# Reading an antibody interface on an HMA domain-containing protein

The starting design is an antibody Fv, a paired set of heavy-chain and light-chain variable domains, modelled against an HMA domain-containing protein from Bacteroidota. All structures and outcomes here are computed, and no experiment has checked them.

Target sequence: MKTLKIWLFSLVLTGLATVGFAQGGKKGEEVKIKTSAVCGMCKATLEKGLAYEKGVNKATLDVESKILTVSYNGEKTSLDKIKKAVNELGYDADNSPAAPRAYDRLDACCKKDAVH

Starting design: VH: DVQLQESGPSLVKPSQTLSLTCSVTGDSVSRGAASWIRKFPGNRLEYMGYVYNEDFFYYNPSLKSRISITRDTSKNQYYLDLNSVTTEDTATYYCANITLSYWGQGTLVTVSA VL: DIVLTQSPATLSVTPGNSVSLSCRASQSIDEDLHWYQQKSHESPRLLIKYANELMSGIPSRFRGRGRGTRFRLSINSVETEDFGMYFCQQALVYPLTFGGGTKLEIK

Structure prediction before any mutation:
């Protein structure tokens, strides 16, 4: 009989956490974008550049996976606008190519054809 | 210095696949990315696309699903495949870096029966 | 796609004289225009990037200018090695596009 009470407590806690994360509103949308970033300077450039983008709450680049995780307000911006912002910083965003001038302005260590 | 060299058949029949290789050689070997450009008779240049890897590439929409650009990092080679060719695909094909500041010598491909 | 129109198609000049080649874009490309030279049996050579930035090793007799939709390449005192094709290229958006070329030939 005591084990049933513990299980009910665990189920409620698990259910609340799962429902809460799955029901994130437009305000707390999150997306993962593959990027052409290759180094720690790329991390600083992307995270700082996206912090100024309208509607972006947080941007975090994992340098090893090259995946950019962006938390944003879907009422103020969109995935397409976020990808364009990444492109204007000089990086490919999934299948969207970097803006040519922004790419050319990157430090040599940040270019797609650089040797690391 | 880094050098880019195109290679492949000089004659391809209509409806076949045109397959070209870009080889990177020299004292400093890039393992990054390459672009393909072609020059038609009459001096019209067309940007075809680039590849960095299987995740990051661009193809000119004018070539739609006919084009594939790939690489083999172990060989320092980049490949162009253009499917279902016609005589209008007769051109000199160049590989280059992403910013097009450095080009190979080019290879003429004639599409003819 | 952004269309680049070069004029004239052919320009004949006596060595020692100066010339100017024109490139017009179908929409504003700011300063994102490059110039290439291609001699017979050679690959294109980048001369100038971003309208006016002369590449290392290119003679100072070459000069680029322009912004928006109108661009020019000038060659002061043309030398015999300058004859060949000249192409402009926009570098604003993909697909990258090229002008039709100007042939510079001896008069």
């Amino acid at each position: 009989m005591k084990t049933l009470k513990i299980w009910l407590f665990s189920l409620v806690l698990t259910g609340l956490a799962t429902v809460g994360f799955a029901q994130g509103g437009k305000k707390g949308e999150e997306v993962k974008i593959k990027t052409s970033a290759v180094c720690g300077m790329c991390k600083a450039t992307l995270e700082k550049g996206l912090a100024y983008e309208k509607g972006v709450n947080k941007a975090t680049l994992d340098v090893e996976s090259k995946i950019l995780t962006v938390s944003y307000n879907g009422e103020k911006t969109s995935l397409d606008k976020i990808k364009k912002a990444v492109n204007e910083l000089g990086y490919d965003a999934d299948n969207s190519p970097a803006a040519p001038r922004a790419y050319d302005r990157l430090d040599a260590c940040c270019k797609k054809d650089a040797v690391h | 210095d880094v050098q880019l060299q195109e290679s492949g058949p000089s004659l391809v029949k209509p409806s076949q696949t045109l397959s070209l290789t870009c080889s990177v050689t020299g004292d400093s070997v890039s393992r990054g990315a390459a672009s393909w450009i072609r020059k038609f008779p009459g001096n019209r240049l067309e940007y075809m696309g680039y590849v960095y890897n299987e995740d990051f590439f661009y193809y000119n929409p004018s070539l739609k699903s006919r084009i594939s650009i790939t690489r083999d990092t172990s060989k320092n080679q980049y490949y162009l495949d253009l499917n279902s060719v016609t005589t209008e695909d007769t051109a000199t094909y160049y590989c280059a870096n992403i910013t097009l500041s450095y080009w190979g010598q080019g290879t003429l491909v004639t599409v003819s029966a | 796609d952004i269309v680049l129109t070069q004029s004239p198609a052919t320009l004949s000049v006596t060595p020692g004289n100066s010339v100017s080649l024109s490139c017009r874009a179908s929409q504003s490309i700011d300063e994102d225009l490059h110039w290439y030279q291609q001699k017979s049996h050679e690959s294109p050579r980048l001369l100038i990037k971003y309208a006016n930035e002369l590449m290392s090793g290119i003679p100072s007799r070459f000069r680029g200018r322009g912004r928006g939709t109108r661009f020019r390449l000038s060659i002061n005192s043309v030398e015999t090695e300058d004859f060949g094709m000249y192409f402009c290229q926009q570098a604003l958006v993909y697909p990258l596009t090229f002008g039709g070329g100007t042939k510079l030939e001896i008069k």

Residues are numbered sequentially along each chain, not by an antibody numbering scheme.

The heavy chain lies mainly on target loops. In CDR-H2, D55 forms a salt bridge with target K34, and F56 rests on target K34, T35, S36, D92 and D94. Heavy-chain Y50 hydrogen-bonds to target D92 and K112, while heavy-chain Y52 lies against target V38 and K112. In CDR-H3, I98 and T99 meet Y103 on a target helix.

The light chain faces that same helix. Its D32 pairs with target R101, its K49 pairs with target D104, and its Y50 contacts both. Light-chain Y94 sits against target P97 and P100.

## 1. Heavy-chain Y52L

What happens when leucine takes the place of this CDR-H2 tyrosine?

Result: The mutant is favored by the calculation and becomes the best design so far. The tyrosine packed against target V38 and K112, whereas leucine only grazes target D92 and D113. Heavy-chain Y50 loses its hydrogen bond to target K112, and heavy-chain R71 gains a salt bridge with target D113. Since leucine contributes so little directly, the gain may come from removing a bulky ring and letting its neighbors resettle.

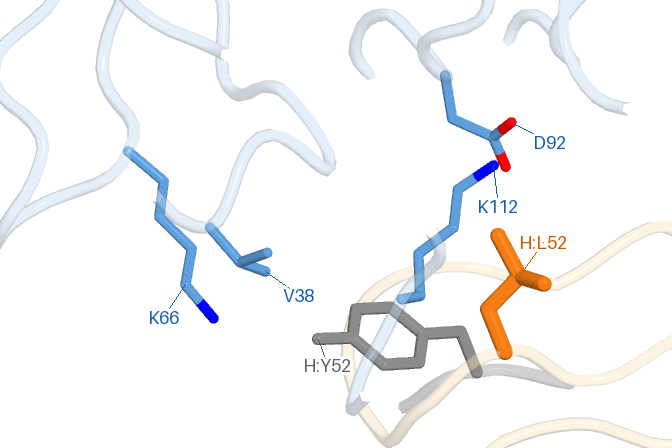
Heavy-chain Y52L near target V38, K66, D92 and K112, with the old side chain gray, the new one orange and target residues blue. Each close-up shows one of several predicted models, with close polar atoms joined by dashes; a bond that most other predictions lack is treated as absent in the text.

## 2. Heavy-chain L52K

How does lysine compare with leucine at the same position?

Result: It ranks higher, and K52 is carried forward. Leucine's glancing contacts give way to a salt bridge with target D92 and packing against target Y103. Lysine probably suits this spot because its slender, flexible chain can lie along an aromatic ring while bringing a positive charge to the aspartate.

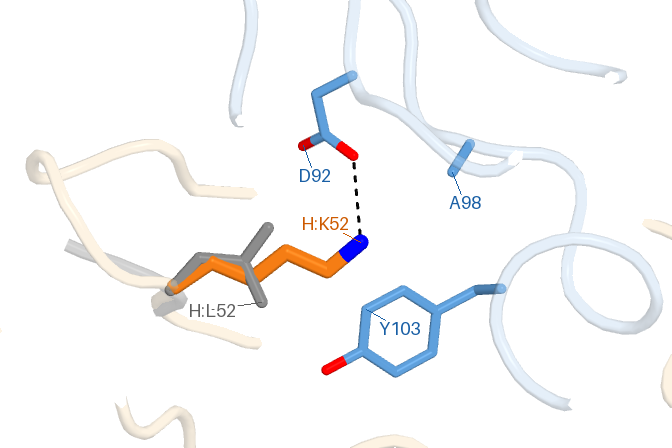
Heavy-chain L52K, with the old binder laid onto the new pose, near target D92, A98 and Y103.

## 3. Heavy-chain Y50H

Does it matter if the ring at this CDR-H2 position is histidine?

Result: The ranking is about level, so Y50 stays. The tyrosine hydrogen-bonds to target D92 and packs on target P97, while the shorter histidine makes no lasting contact. The contacts do not explain why this loss costs so little, though heavy-chain K52 may already satisfy the aspartate.

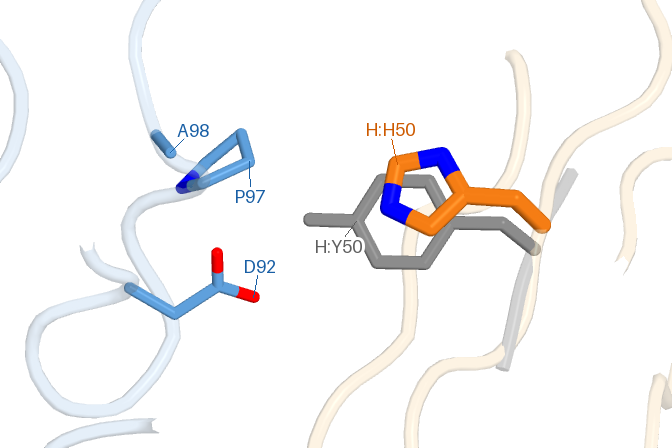
Heavy-chain Y50H beside target D92, P97 and A98.

## 4. Heavy-chain N97Y with light-chain E31D/Y50Q

What follows from changing CDR-H3, CDR-L1 and CDR-L2 together?

Result: This mutant is a far poorer predicted binder and is dropped. Heavy-chain N97 packed against target D113, but tyrosine there finds no stable partner. Shortening light-chain E31 removes a faint contact with target R101. Light-chain Y50 lay across target R101 and D104 and hydrogen-bonded to the latter, whereas glutamine merely brushes R101.

Heavy-chain K52 gains packing on target D92, without rescuing the design. Losing the tyrosine's broad face against the helix is a plausible cause, but the three replacements cannot be judged separately.

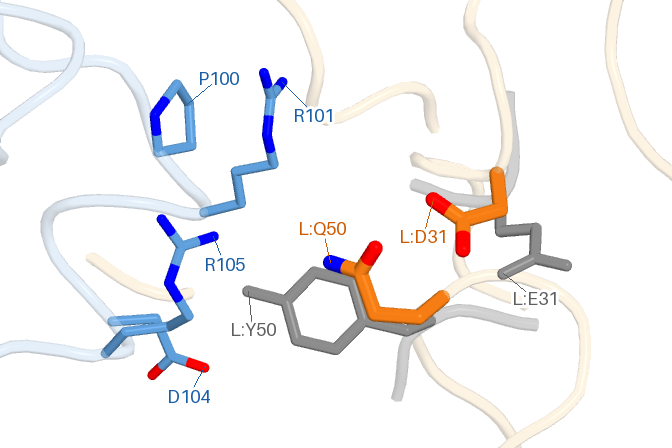
Light-chain Y50Q and E31D near target P100, R101, D104 and R105.

## 5. Light-chain Y94K

What does lysine do in place of this CDR-L3 tyrosine?

Result: The calculation strongly disfavors it, and Y94 is kept. The tyrosine packs against target P97 and P100. With lysine, the model cannot place the binder reliably, so no new contacts can be described. Proline rings stack well on aromatic faces and offer no partner for a charge, which may explain the drop.

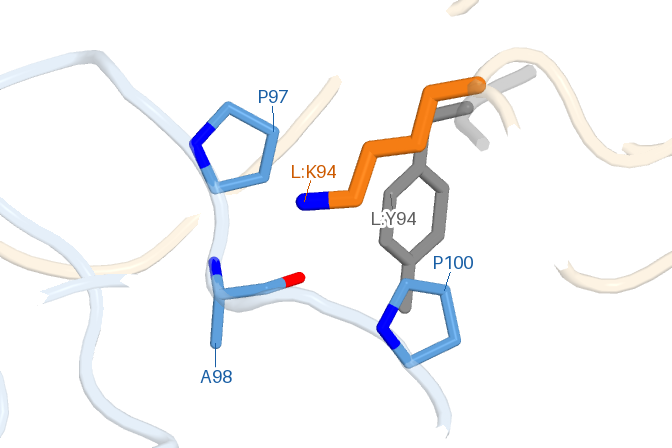
Light-chain Y94K, laid onto the earlier design's pose, near target P97, A98 and P100.

## 6. Heavy-chain K52W

How does tryptophan fare at position 52 of CDR-H2?

Result: It ranks lower than the best design so far, which keeps its lysine. Tryptophan packs on target S36, V38 and K112 and hydrogen-bonds to the K112 backbone. Heavy-chain Y50 regains its hydrogen bond to target K112, and heavy-chain Y58 packs on target P97.

Lost, however, are lysine's salt bridge to target D92 and its packing on Y103. Like the original tyrosine, this large ring lies toward target V38 and K112, an arrangement that seems to be worth less than the charge pair.

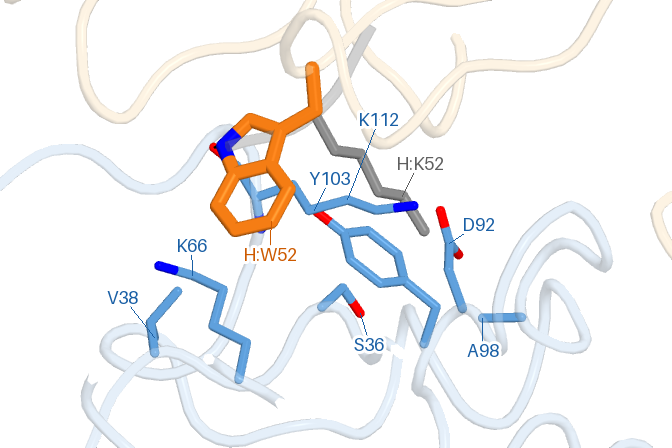
Heavy-chain K52W among target S36, V38, K66, D92, A98, Y103 and K112.

## 7. Heavy-chain Y50H/Y58V with light-chain L92G

What if the histidine comes with smaller side chains in CDR-H2 and CDR-L3?

Result: The combination is disfavored by the calculation and set aside. Heavy-chain H50 again gives up the contacts with target D92 and P97. Valine at heavy-chain 58 packs on target P97, which the tyrosine only skimmed, and light-chain 92 stays at the fringe of target P100.

Y50H alone made little difference, so the cost probably involves the other replacements or their combination with it. The contacts do not say which.

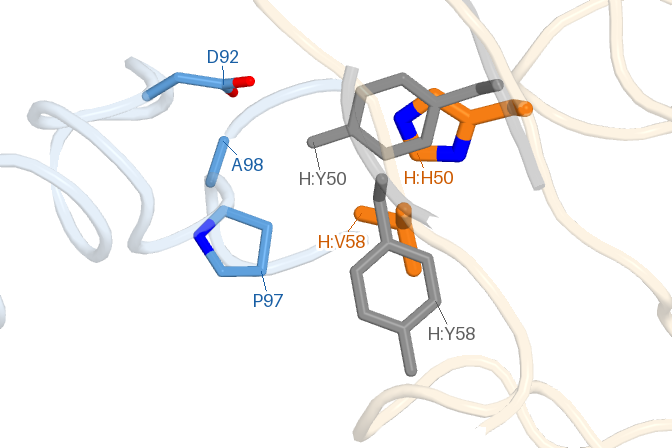
Heavy-chain Y50H and Y58V near target D92, P97 and A98.

## 8. Heavy-chain V29T/E54R/F56L

How does the design respond to one replacement in CDR-H1 and two in CDR-H2?

Result: The mutant is a better predicted binder, and all three replacements are carried forward. Heavy-chain 29 has no steady contact before or after, and E54 had none either. The new R54 makes a backbone hydrogen bond to target K34, packs along target K34 and K66, and hydrogen-bonds to the target E64 backbone, although its charge lies close to that of K66.

Heavy-chain L56 keeps the phenylalanine's packing on target K34, T35 and S36, and trades D92 for D94. Nearby, heavy-chain F57 gains packing and a backbone hydrogen bond with target N95, and heavy-chain K52 packs on target D92. A closer fit of the whole CDR-H2 loop is a likely explanation, but no single replacement can take the credit.

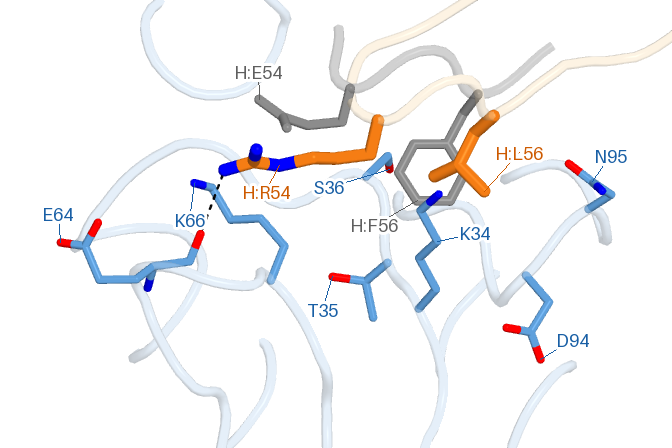
Heavy-chain F56L and E54R beside target K34, T35, S36, E64, K66, D94 and N95.

## 9. Light-chain Y94R

Can arginine, with its flat charged tip, stand in for the CDR-L3 tyrosine?

Result: The mutant ranks far lower, so Y94 remains. As with lysine, the model finds no dependable arrangement of the complex. Both outcomes suggest that target P97 and P100 call for an uncharged ring, although only positively charged alternatives have been tried.

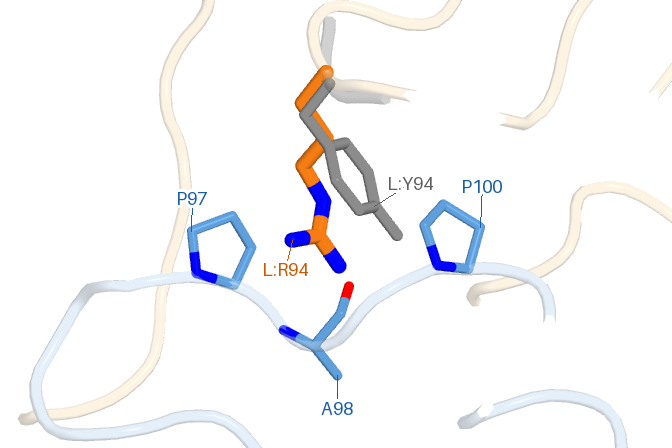
Light-chain Y94R, laid onto the earlier design's pose, near target P97, A98 and P100.

## 10. Light-chain L92F

What is the effect of phenylalanine at this CDR-L3 position?

Result: Predicted binding is essentially unchanged, and L92 is retained. Leucine and phenylalanine both make only marginal contact with target P100, so the extra bulk seems to add no useful packing.

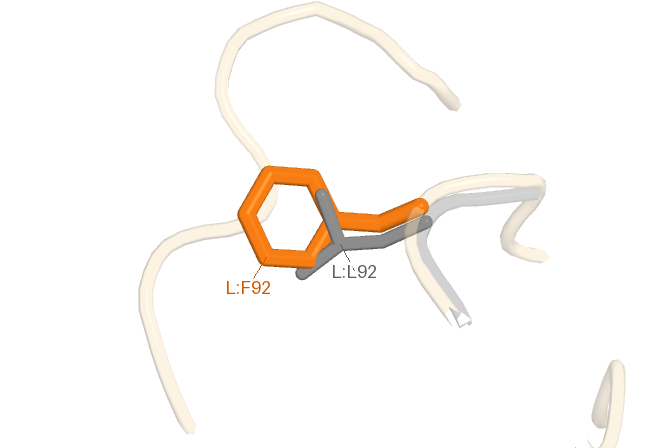
Light-chain L92F, with no target residue near enough to be drawn.

## 11. Heavy-chain I98R

What happens when this CDR-H3 isoleucine becomes arginine?

Result: The calculation disfavors the mutant by a wide margin, and I98 stays. Arginine preserves the packing on target Y103 and adds a salt bridge with target D92, but the binder shifts. Heavy-chain K52 loses both its packing and its salt bridge with D92 and now lies on target S36. Heavy-chain N53 leaves target V38, while heavy-chain D55 gains packing and a salt bridge with target K34.

The arginine appears to compete with K52 for the same aspartate. A new charge pair can be costly when it displaces an existing one.

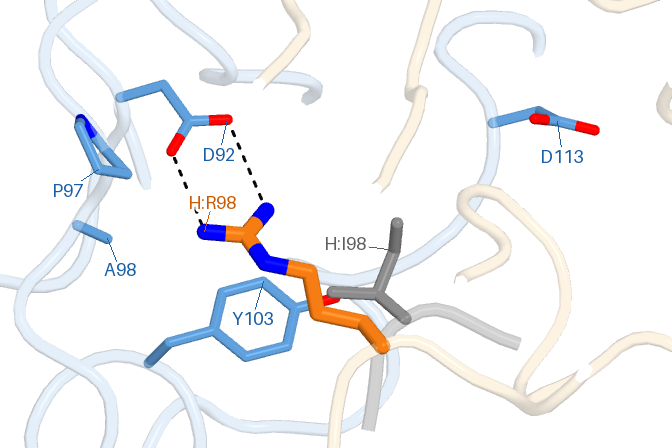
Heavy-chain I98R near target D92, P97, A98, Y103 and D113.

## 12. Heavy-chain R54Q

How does neutral glutamine compare with arginine in CDR-H2?

Result: The two rank about equally, and R54 is kept. Glutamine retains the backbone hydrogen bond to target K34 and the packing on K34 and K66. It loses the hydrogen bond to target E64 but also removes the like charge beside K66. These effects may cancel, or both may be minor. Either way, the position does not seem to need a positive charge.

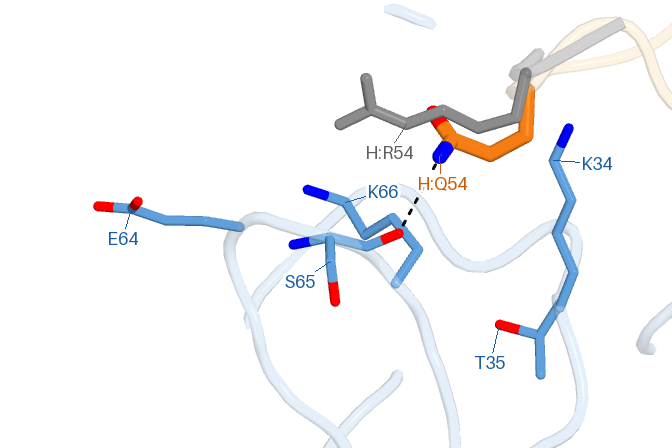
Heavy-chain R54Q beside target K34, T35, E64, S65 and K66.

## 13. Light-chain K49F

What does phenylalanine do at this framework position just before CDR-L2?

Result: It makes a poorer predicted binder and is not adopted. Lysine forms a salt bridge with target D104, whereas phenylalanine has no persistent contact. The lost charge pair is the likely reason, which suggests that a framework residue can matter to the interface too.

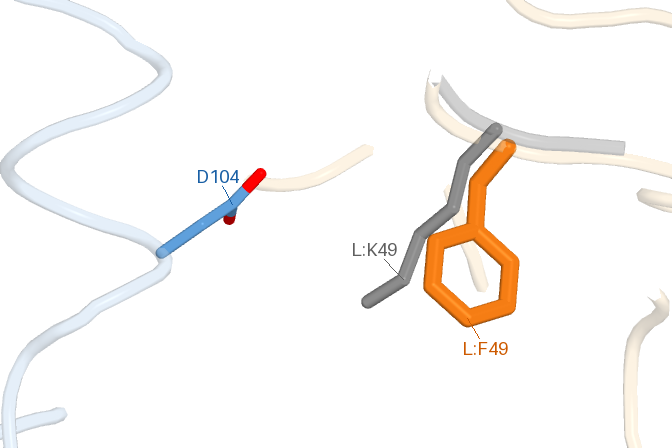
Light-chain K49F near target D104.

## 14. Light-chain L92V

And if the CDR-L3 leucine is shortened to valine?

Result: The calculation has no clear preference, leaving L92 in place. Valine, like leucine and phenylalanine, scarcely reaches target P100. This peripheral position appears to tolerate hydrophobic side chains of different sizes.

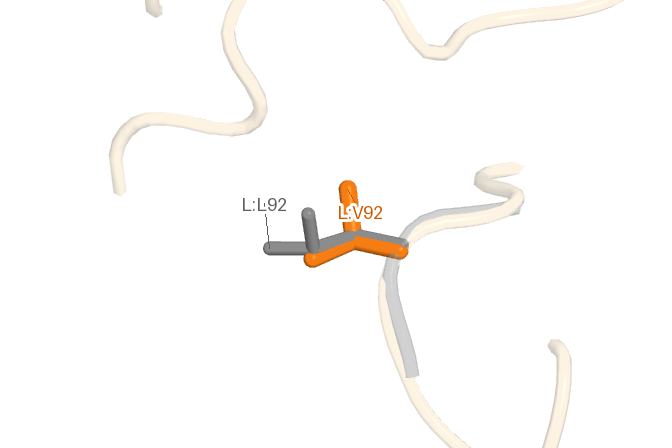
Light-chain L92V, with no target residue close enough to appear.

## 15. Heavy-chain N53I

What comes of exchanging this CDR-H2 asparagine for isoleucine?

Result: The mutant ranks about where the best design so far does, and N53 stays. Asparagine packs on target V38, and isoleucine extends that contact to target S36 and D113. The wider contact brings no evident gain, perhaps because the added neighbors are polar and suit a hydrocarbon side chain poorly.

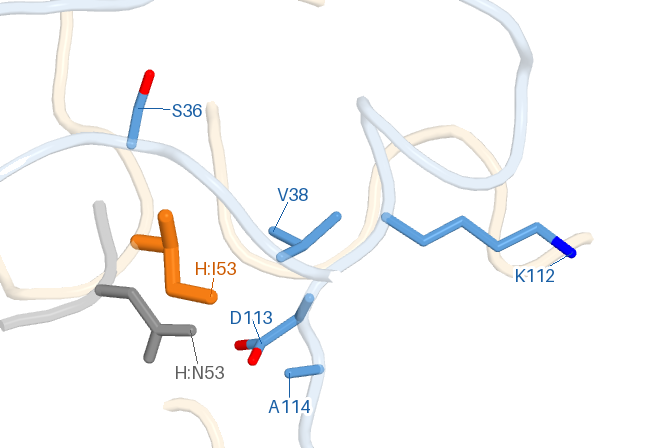
Heavy-chain N53I among target S36, V38, K112, D113 and A114.

## What this target asks of a binder

The best design overall is the mutant from trial 8, which differs from the start by heavy-chain V29T/Y52K/E54R/F56L. It ranks far higher than the starting design, and its interface is predicted with confidence.

Final design: VH: DVQLQESGPSLVKPSQTLSLTCSVTGDSTSRGAASWIRKFPGNRLEYMGYVKNRDLFYYNPSLKSRISITRDTSKNQYYLDLNSVTTEDTATYYCANITLSYWGQGTLVTVSA VL: DIVLTQSPATLSVTPGNSVSLSCRASQSIDEDLHWYQQKSHESPRLLIKYANELMSGIPSRFRGRGRGTRFRLSINSVETEDFGMYFCQQALVYPLTFGGGTKLEIK

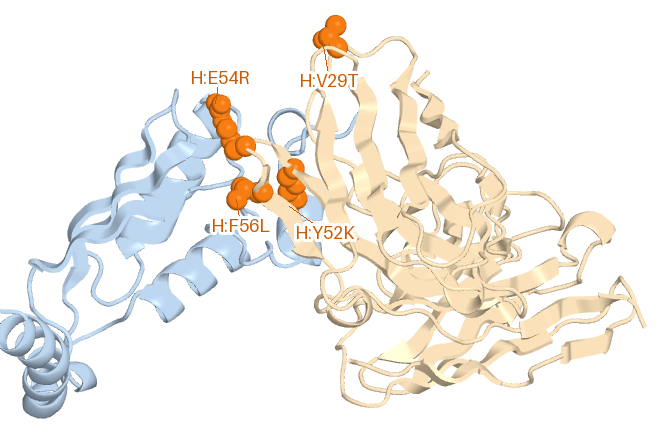
The whole final complex, with the target pale blue, the binder pale orange and the side chains that differ from the start as orange spheres.

The predictions favor a positive partner for each of two target aspartates: lysine at heavy-chain 52 for D92, and lysine at light-chain 49 for D104. They also favor keeping tyrosine at light-chain 94 against target P97 and P100, and isoleucine over arginine at heavy-chain 98 against target Y103. Light-chain Y50 looks worth keeping across target R101 and D104, though it was changed only alongside other residues. Light-chain D32 pairs with R101 in both the starting and final designs but was never varied.

Around target K34, the favored CDR-H2 loop combines backbone hydrogen bonding with packing from a long polar residue at heavy-chain 54, either arginine or glutamine, and leucine at 56. Their separate contributions are unresolved. Heavy-chain 50 and 53 and light-chain 92 accept the single replacements tried, without benefit.

The calculations argue against a large aromatic ring at heavy-chain 52, a positive charge facing the target prolines, removal of the lysine that pairs with D104, and a second positive side chain competing for D92.